# Substitutions in an antibody Fv against a DinI family protein

The target was a DinI family protein from Enterobacterales, a family associated with the bacterial DNA damage response. The site comprised strand residues, neighbouring helices and loops, and the C-terminal tail.

Target sequence: MRVEVLFDKQAKVSQPVMAALANELQKKISPQFPNARFRVASSSSTLLQVTGTKDETEYQSIQSIIQEIWEDDSWVPVN

Starting Fv: VH: QVQLVQSGAEVKKPGASVKVSCKASGYTVTDYPMHWVRQAPGQGLEWMGYIYPDDGDANYHQNFKDRVTMTRDTSISTAYMELSRLRSDDTAVYYCARGATEKPDIGTMAPWGQGTTVTVSS VL: DIVMSQSPSSLSASVGDRVTITCKSSQSFSGERGLLVPIAWYQQKPGKSPKLLIYWAAFRLSGVPDRFSGSGSGTDFTLTISSLQPEDFATYYCQQGNGGVTFGQGTKLEIK

The two are predicted to dock like this:
Amino acid sequence: MRVEVLFDKQAKVSQPVMAALANELQKKISPQFPNARFRVASSSSTLLQVTGTKDETEYQSIQSIIQEIWEDDSWVPVN
Amino acid sequence: QVQLVQSGAEVKKPGASVKVSCKASGYTVTDYPMHWVRQAPGQGLEWMGYIYPDDGDANYHQNFKDRVTMTRDTSISTAYMELSRLRSDDTAVYYCARGATEKPDIGTMAPWGQGTTVTVSS
Amino acid sequence: DIVMSQSPSSLSASVGDRVTITCKSSQSFSGERGLLVPIAWYQQKPGKSPKLLIYWAAFRLSGVPDRFSGSGSGTDFTLTISSLQPEDFATYYCQQGNGGVTFGQGTKLEIK
């Protein structure tokens, strides 16, 4: 399983914020999915994709965790 | 609770400028971007740009880049949008809207201010 | 700019109906499971400011009723209201947030 978050370069997302997101994804997802891989990077488009899930139930579990991460602001670095 | 309260309605003549204020409360204003969106009568939503209040970095839509200035005063938790060289087709409701999360801004907005009606007429 | 094309432009439906509103982007958001793309849906009632319903194409904002759901991939995205209520009379906008913000033209929903 792989979780990849890409940010459009025009969004000007800092490297510390991208690193913190990658760490939070690993922290929240790896206990249930220890072989998951995570990538957060800049690109020409903004997207999040999940690949290599075994079924729809597993995908929905990952979606739920990702939504929790997005709605919890405690992991975002202080400037 | 998070609130955005905007300045009152404005009537302007063509060629003038307007400066709309948006006072934020209920959250740490420097943690979230502030967007500005306008809506002409009977029309859809038009994004104008955003500002990061912590350092004042702003990104303007190409259609407004030469006429819009977005600023803020963090000591009073207030964002500003100034539109210069007004035309009659700038008649619209102008909204401020906070980025929905403090994560990297993906352009989603919640909450929105109540709107400020700007009327440009001779 | 990425163009967001909504359809239908207006729609009339009865309370209890299932309603689907479609938004098509001029740019494909590709990937094997690229369902979590920067697509949002807003509700705007007459004389009111817009209200966020859905973000990341499918994430329902806290406090938004369960009857609202979002889905889509590639270029095609949908907002679904599973059982229409009288308070759902509004205009609905899709929005993309990739590098900048673009709104769809809106879909006016009338309840009969």
């Amino acid at each position: 399983m792989r979780v990849e978050v890409l940010f459009d370069k025009q969004a000007k997302v800092s490297q510390p914020v991208m690193a913190a997101l990658a760490n939070e994804l690993q922290k929240k997802i790896s206990p249930q999915f220890p072989n998951a891989r995570f990538r957060v990077a800049s690109s020409s488009s903004t997207l999040l994709q999940v690949t290599g899930t075994k079924d729809e139930t597993e995908y929905q579990s990952i979606q739920s965790i990702i939504q929790e991460i997005w709605e919890d602001d405690s992991w975002v670095p202080v400037n | 609770q998070v609130q955005l309260v905007q300045s009152g309605a404005e009537v302007k003549k063509p060629g003038a400028s307007v400066k709309v204020s948006c006072k934020a409360s209920g959250y740490t204003v420097t943690d979230y971007p502030m967007h500005w969106v306008r809506q002409a009568p009977g029309q859809g939503l038009e994004w104008m740009g955003y500002i990061y209040p912590d350092d004042g970095d702003a990104n303007y839509h190409q259609n407004f880049k030469d006429r819009v200035t977005m600023t803020r005063d963090t000591s009073i938790s207030t964002a500003y949008m100034e539109l210069s060289r007004l035309r009659s087709d700038d008649t619209a409701v102008y909204y401020c809207a906070r980025g929905a999360t403090e994560k990297p801004d993906i352009g989603t907005m919640a909450p929105w201010g109540q709107g400020t009606t700007v009327t440009v007429s001779s | 700019d990425i163009v967001m094309s909504q359809s239908p432009s207006s729609l009339s439906a009865s309370v209890g109906d299932r309603v689907t509103i479609t938004c098509k982007s001029s740019q494909s958001f590709s990937g094997e499971r690229g369902l979590l793309v920067p697509i949002a849906w807003y509700q705007q009632k007459p004389g009111k400011s817009p209200k966020l319903l859905i973000y990341w194409a499918a994430f329902r904002l806290s406090g938004v009723p369960d009857r609202f759901s979002g889905s889509g991939s590639g270029t095609d995205f949908t907002l679904t209201i599973s059982s229409l209520q009288p308070e759902d009379f509004a205009t609905y906008y899709c929005q993309q947030g990739n590098g900048g913000v673009t709104f769809g033209q809106g879909t006016k929903l009338e309840i009969k």

All structures and binding effects were computed rather than measured, and may be mistaken. Binder residues carry H: (heavy chain) or L: (light chain), target residues have no prefix, and numbering is sequential along each chain. Each mutant was made from, and compared with, the template, meaning the best design at that point.

## 1. H:Glu102 to Arg, L:Phe59 to His

Changing H:Glu102 to Arg in CDR-H3 and L:Phe59 to His in CDR-L2 gave a poorer predicted binder. Neither the starting Fv nor this mutant could be placed reliably on the target, so contacts offered no explanation.

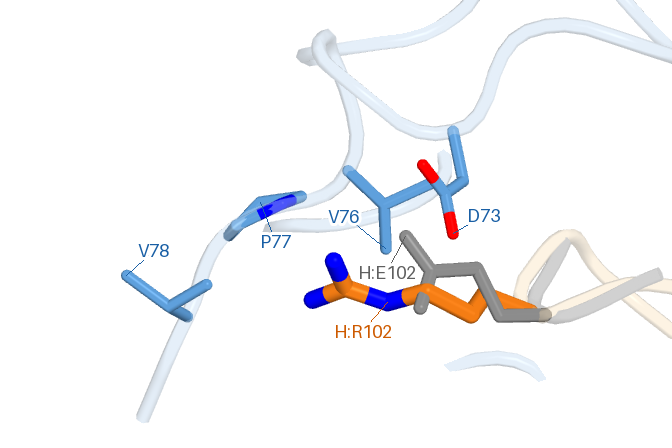
H:Glu102 to Arg, with the old side chain gray, the new one orange, and target Asp73, Val76, Pro77 and Val78 blue. The close-ups each come from a single predicted structure, whose polar contacts are dashed; a bond that most other predictions lack is treated as absent in the text.

## 2. H:Asp54 to Tyr, L:Phe59 to Tyr

With H:Asp54 to Tyr in CDR-H2 and L:Phe59 to Tyr, predicted affinity decreased. The pair removed a charge and introduced phenolic groups, but the binding geometry remained uncertain and the cause unknown.

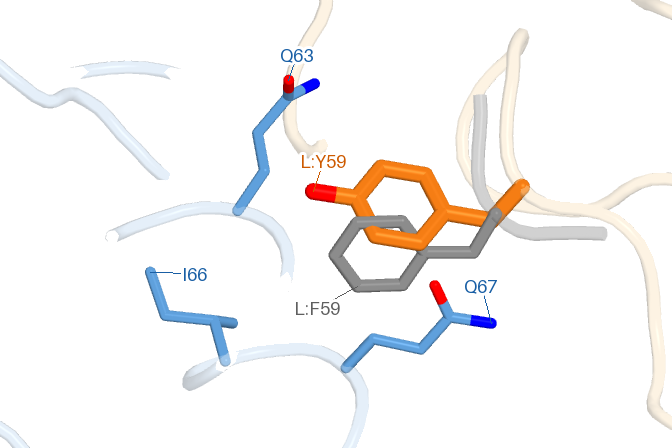
L:Phe59 to Tyr, with target Gln63, Ile66 and Gln67.

## 3. L:Phe59 to Leu, L:Asn98 to Tyr

The predicted effect of L:Phe59 to Leu with L:Asn98 to Tyr, in CDR-L3, was negative. One loop lost a ring and another gained one, again without a dependable model of the complex. The starting Fv remained the template.

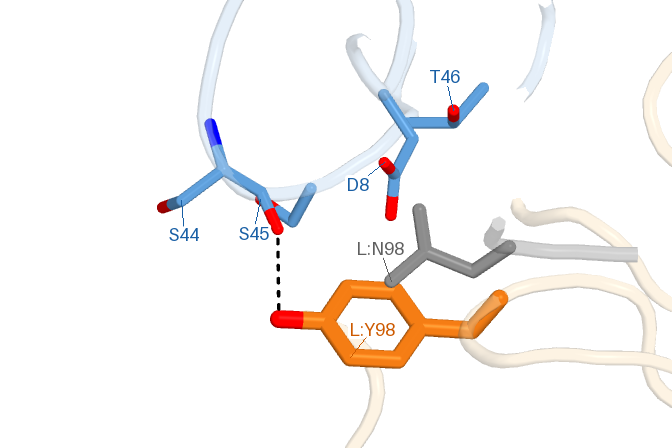
L:Asn98 to Tyr, with target Asp8, Ser44, Ser45 and Thr46.

## 4. H:Glu102 to Lys, L:Leu35 to Val

Changing H:Glu102 to Lys and L:Leu35 to Val, in CDR-L1, gave a far better predicted binder. The complex was now well defined. H:Lys102 lay against Asp73 and Val76 and hydrogen-bonded to Asp73 through its backbone, while L:Val35 rested on strand residues Leu47 and Gln49.

Removing a negative charge beside Asp73 may have helped. However, arginine had made the same charge reversal in mutant 1, with a different partner substitution, and neither change here was tested alone. Both were carried forward in the new template.

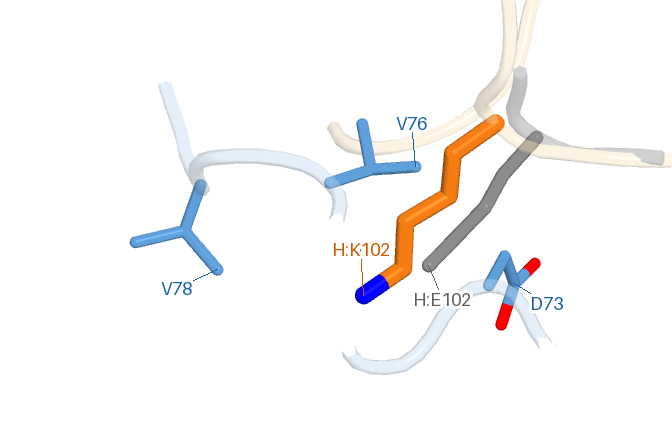
H:Glu102 to Lys, with target Asp73, Val76 and Val78.

## 5. L:Gly34 to Ile, L:Asn98 to Tyr

The mutant combining L:Gly34 to Ile, in CDR-L1, with L:Asn98 to Tyr was predicted to bind more weakly. Isoleucine kept the glycine's backbone hydrogen bond with Val50 and reached Tyr59. Tyrosine, like the asparagine, engaged Ser45 and Thr46, and also touched Leu47.

Elsewhere, hydrogen bonds from L:Glu32 to Gln49 and from L:Ser62 to Glu71 disappeared, as did the contact of L:Trp56 with Thr46. These losses may have outweighed the local gains.

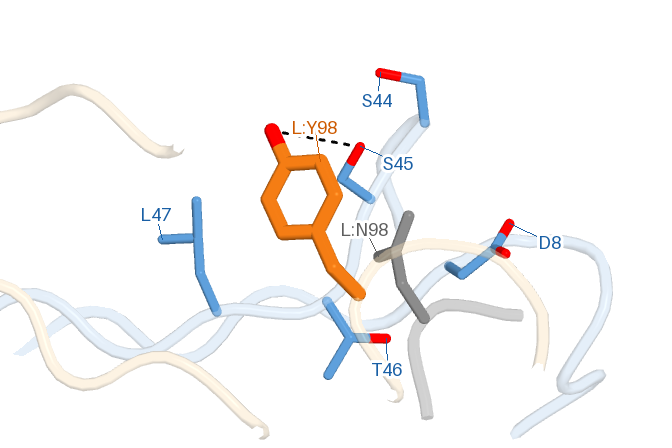
L:Asn98 to Tyr, with target Ser45, Thr46 and Leu47.

## 6. L:Gly34 to Ile, L:Leu36 to Trp

Pairing L:Gly34 to Ile with L:Leu36 to Trp, also in CDR-L1, left predicted affinity about unchanged. Both positions kept their backbone bonds to the target strand. Isoleucine met Val50, Thr53 and Tyr59, and tryptophan extended the leucine's Leu48 contact to Val50 and Gln63. L:Glu32 and L:Val35 both let go of Gln49, perhaps cancelling the benefit. The template was retained.

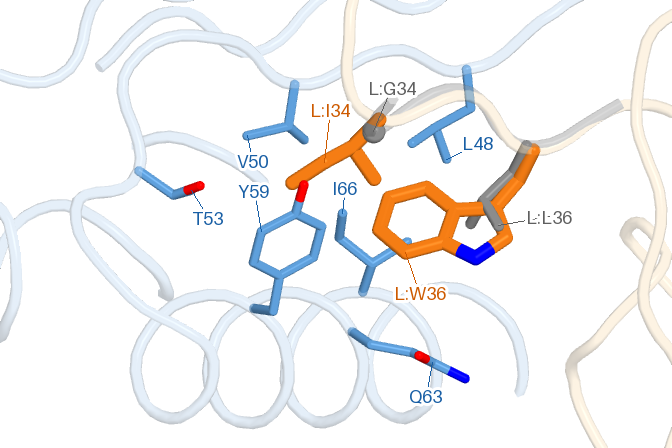
L:Leu36 to Trp and L:Gly34 to Ile, with target Leu48, Val50, Thr53, Tyr59 and Gln63.

## 7. L:Gly34 to Leu

On its own, L:Gly34 to Leu decreased predicted affinity. Leucine preserved the Val50 backbone bond and touched Thr53 and Tyr59, while H:Lys103 gained contacts including a salt bridge with Asp73. However, H:Ile106 left Trp70, and the L:Glu32 and L:Ser62 hydrogen bonds were lost. Accommodating this branched side chain seemed to shift both chains on the target.

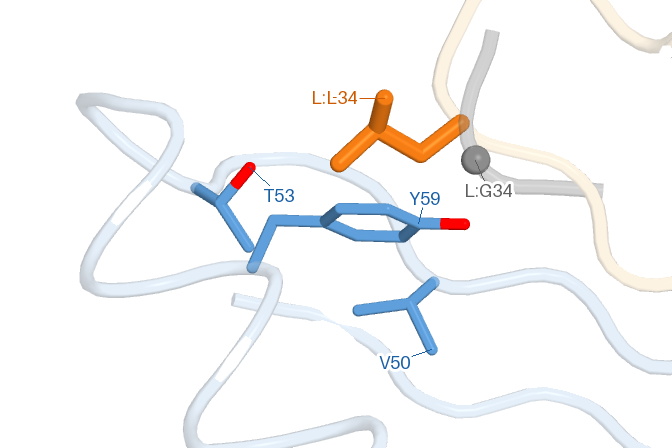
L:Gly34 to Leu, with target Val50, Thr53 and Tyr59.

## 8. H:Pro104 to Glu, L:Tyr55 to Asn

The predicted effect of H:Pro104 to Glu in CDR-H3 and L:Tyr55 to Asn in the framework was strongly negative. The mutant had no reliable placement. Proline had sat against Phe7, Val13 and Val17, a nonpolar patch where burying a carboxylate would probably be costly. Tyrosine had covered Trp70 and Glu71 and hydrogen-bonded to the latter, a reach asparagine probably lacked. Either substitution could have been responsible.

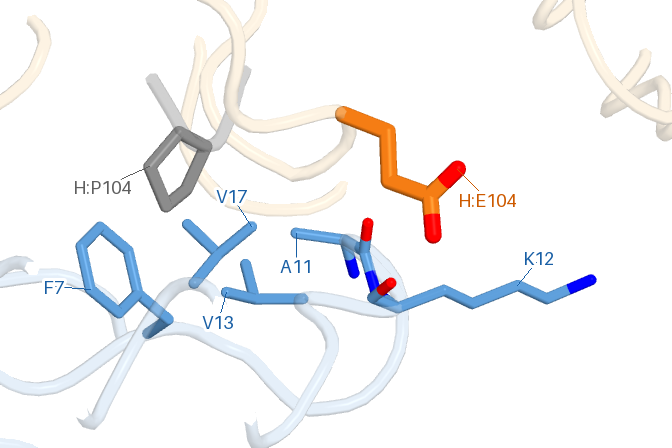
H:Pro104 to Glu, overlaid on the template's pose, with target Phe7, Val13 and Val17.

## 9. H:Ile106 to His, L:Gly34 to Met

Introducing H:Ile106 to His in CDR-H3 along with L:Gly34 to Met produced a poorer predicted binder. Histidine kept the isoleucine's Trp70 contact, and methionine added Tyr59 to the Val50 backbone bond. H:Lys103 gained a salt bridge with Asp73 and L:Asn98 settled against Thr46, but the light-chain losses of mutant 5 recurred and may have mattered more.

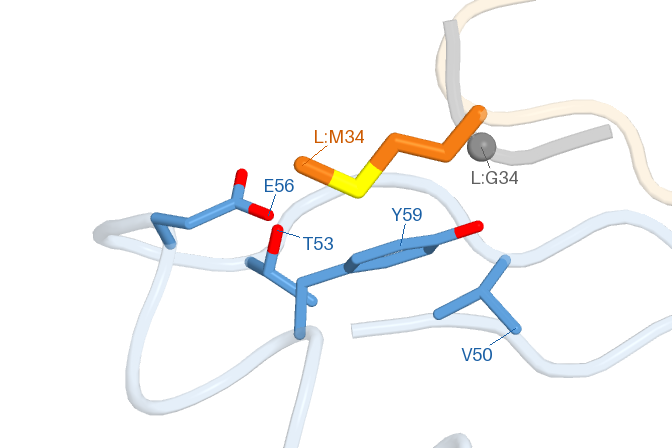
L:Gly34 to Met, with target Val50, Thr53, Glu56 and Tyr59.

## 10. L:Glu32 to Phe

With only L:Glu32 to Phe, in CDR-L1, the Fv was predicted to bind far more weakly. Glutamate had hydrogen-bonded to Gln49, which a phenyl ring cannot do, and the complex became poorly defined. Mutant 6 had lost that bond with little net effect, so the ring's bulk or the missing charge probably contributed.

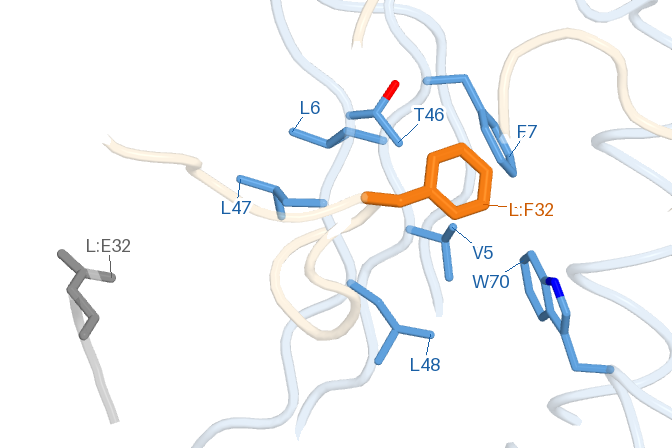
L:Glu32 to Phe, overlaid on the template's pose, with target Leu6, Phe7, Thr46, Leu47 and Leu48.

## 11. H:Lys102 to Asp, L:Asn98 to Arg

After H:Lys102 to Asp and L:Asn98 to Arg, predicted affinity decreased sharply. No trustworthy pose remained. Aspartate put an acid where lysine had met Asp73, suggesting repulsion, and arginine may have been too long for the asparagine's place by Ser45 and Thr46. Their effects could not be separated.

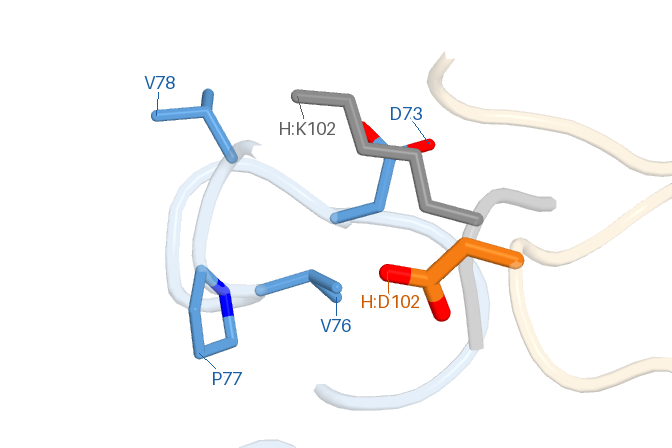
H:Lys102 to Asp, overlaid on the template's pose, with target Asp73, Val76, Pro77 and Val78.

## 12. H:Pro104 to Ile

With only H:Pro104 to Ile, the Fv was predicted to bind far more tightly. Isoleucine retained the proline's contacts with Phe7, Val13 and Val17 and added Trp70. Around it, H:Thr101 gained a hydrogen bond to Trp70, H:Lys103 reached Val76 and H:Ile106 reached Phe7.

The larger hydrophobic side chain probably filled the patch more fully, and releasing proline's backbone constraint may have let the loop settle. This mutant became the template.

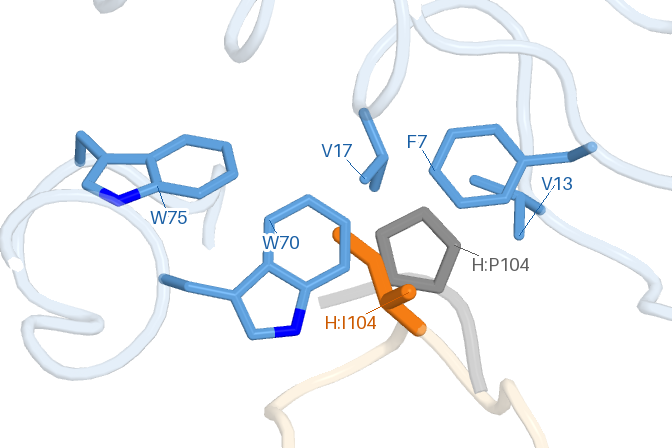
H:Pro104 to Ile, with target Phe7, Val13, Val17 and Trp70.

## 13. H:Ile104 to Leu, L:Pro38 to Tyr

Changing H:Ile104 to Leu and L:Pro38 to Tyr, in CDR-L1, gave a much poorer predicted binder. Leucine exchanged Val13 for Trp75, and tyrosine only grazed Thr46, where proline had rested. H:Thr101 and H:Ile106 lost Trp70, and L:Glu32 lost Gln49. Altered branching in CDR-H3, a reshaped CDR-L1, or both may have loosened the fit.

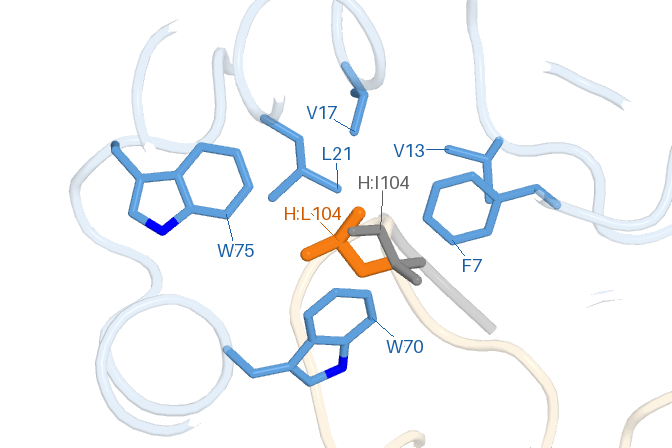
H:Ile104 to Leu, with target Phe7, Val13, Val17, Trp70 and Trp75.

## 14. H:Lys103 to Met, L:Leu36 to Val

Together, H:Lys103 to Met in CDR-H3 and L:Leu36 to Val had a large negative predicted effect. Methionine kept the lysine's contact with Val76 but not Val17, whereas valine preserved both packing and backbone bonding with Leu48. H:Thr101 lost its Trp70 bond and H:Ile104 left Val13. The visible losses thus lay in CDR-H3, although the smaller valine could also have contributed.

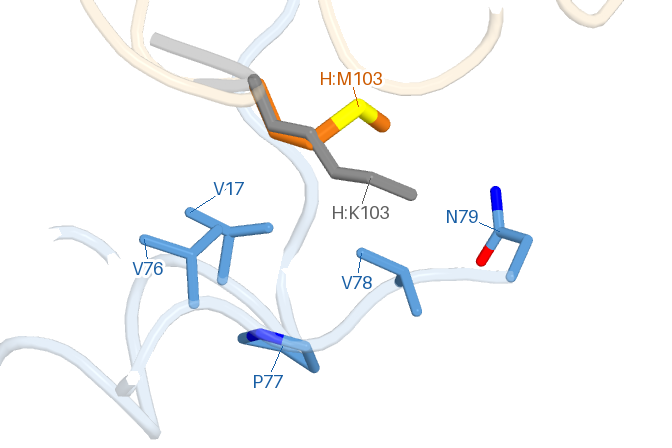
H:Lys103 to Met, with target Val17, Val76, Pro77 and Val78.

## 15. H:Tyr32 to Asn, L:Gly34 to Phe

With H:Tyr32 to Asn in CDR-H1 and L:Gly34 to Phe, predicted affinity increased. Asparagine gave up the tyrosine's hydrogen bond to Asp73 and made no lasting contact. Phenylalanine kept the Val50 backbone bond and spread across Val50, Thr53, Lys54, Glu56 and Tyr59. Backbone hydrogen bonds were gained from L:Val35 to Tyr59 and from H:Lys102 to Asp73, while H:Ile104 lost Val13 and Trp70, and L:Glu32 lost Gln49.

A flat ring may have suited this surface better than the aliphatic residues tried there, although it was never tested alone. Both substitutions entered the template.

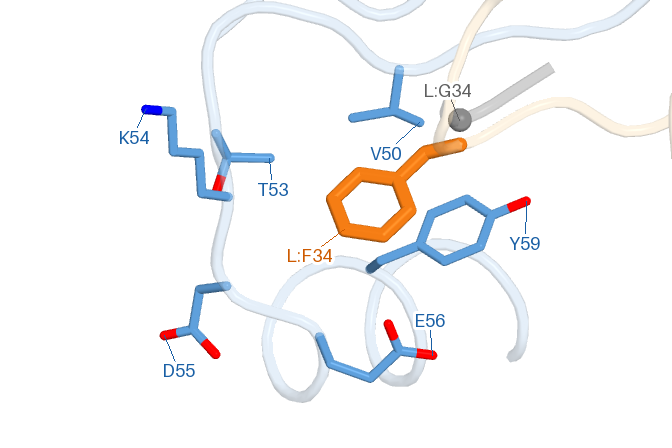
L:Gly34 to Phe, with target Val50, Thr53, Lys54, Glu56 and Tyr59.

## 16. H:Thr101 to His, H:Lys103 to Leu

The CDR-H3 mutant carrying H:Thr101 to His and H:Lys103 to Leu was predicted to bind more weakly. Histidine lay against Trp70 and bonded to its backbone, replacing the threonine's hydrogen bond. Leucine kept the lysine's Val17 and Val76 contacts. H:Lys102 lost its backbone bond to Asp73, which, along with reduced positive charge near that acid, may explain the decline.

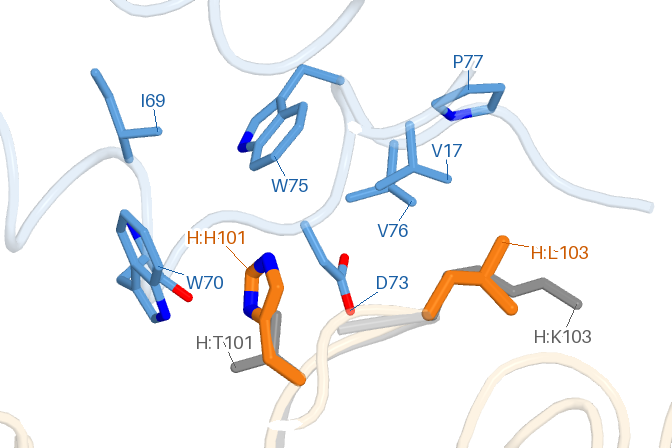
H:Lys103 to Leu and H:Thr101 to His, with target Val17, Trp70, Asp73 and Val76.

## The final design

Mutant 15 was the best overall, a far better predicted binder than the start, with a confidently modelled interface. It carried H:Tyr32 to Asn, H:Glu102 to Lys, H:Pro104 to Ile, L:Gly34 to Phe and L:Leu35 to Val.

Final Fv: VH: QVQLVQSGAEVKKPGASVKVSCKASGYTVTDNPMHWVRQAPGQGLEWMGYIYPDDGDANYHQNFKDRVTMTRDTSISTAYMELSRLRSDDTAVYYCARGATKKIDIGTMAPWGQGTTVTVSS VL: DIVMSQSPSSLSASVGDRVTITCKSSQSFSGERFVLVPIAWYQQKPGKSPKLLIYWAAFRLSGVPDRFSGSGSGTDFTLTISSLQPEDFATYYCQQGNGGVTFGQGTKLEIK

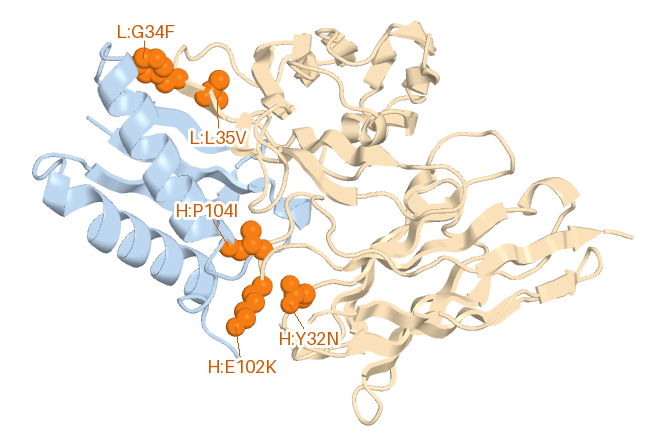
The whole final complex, target pale blue and binder pale orange, with side chains that differ from the start as orange spheres.

## What the predictions favored

In CDR-H3, the predictions favored hydrophobic side chains against Phe7 and Val17, with H:Ile104 the clearest single gain and H:Ile106 beside it. Around them, the preferred designs had H:Thr101 bonding to Trp70 and lysines at H:102 and H:103 near Asp73 and Val76.

In CDR-L1, they favored backbone pairing with Leu48 and Val50 through L:Leu36 and L:Phe34, with an aromatic ring at L:34 and compact residues at L:35 and L:38. The aromatics L:Tyr55, L:Trp56 and L:Phe59 covered the helix from Gln63 to Glu71, and L:Asn98 met Ser45 and Thr46. A salt bridge from H:Asp57 to Lys12 was present but untested.

The predictions argued directly against phenylalanine at L:32 and leucine at L:34. On the weaker evidence of paired substitutions, they also disfavored acids at H:102 or H:104 and the replacements tried for H:Lys103, L:Tyr55, L:Phe59 and L:Asn98. Extra local packing often brought no predicted benefit when contacts elsewhere were lost.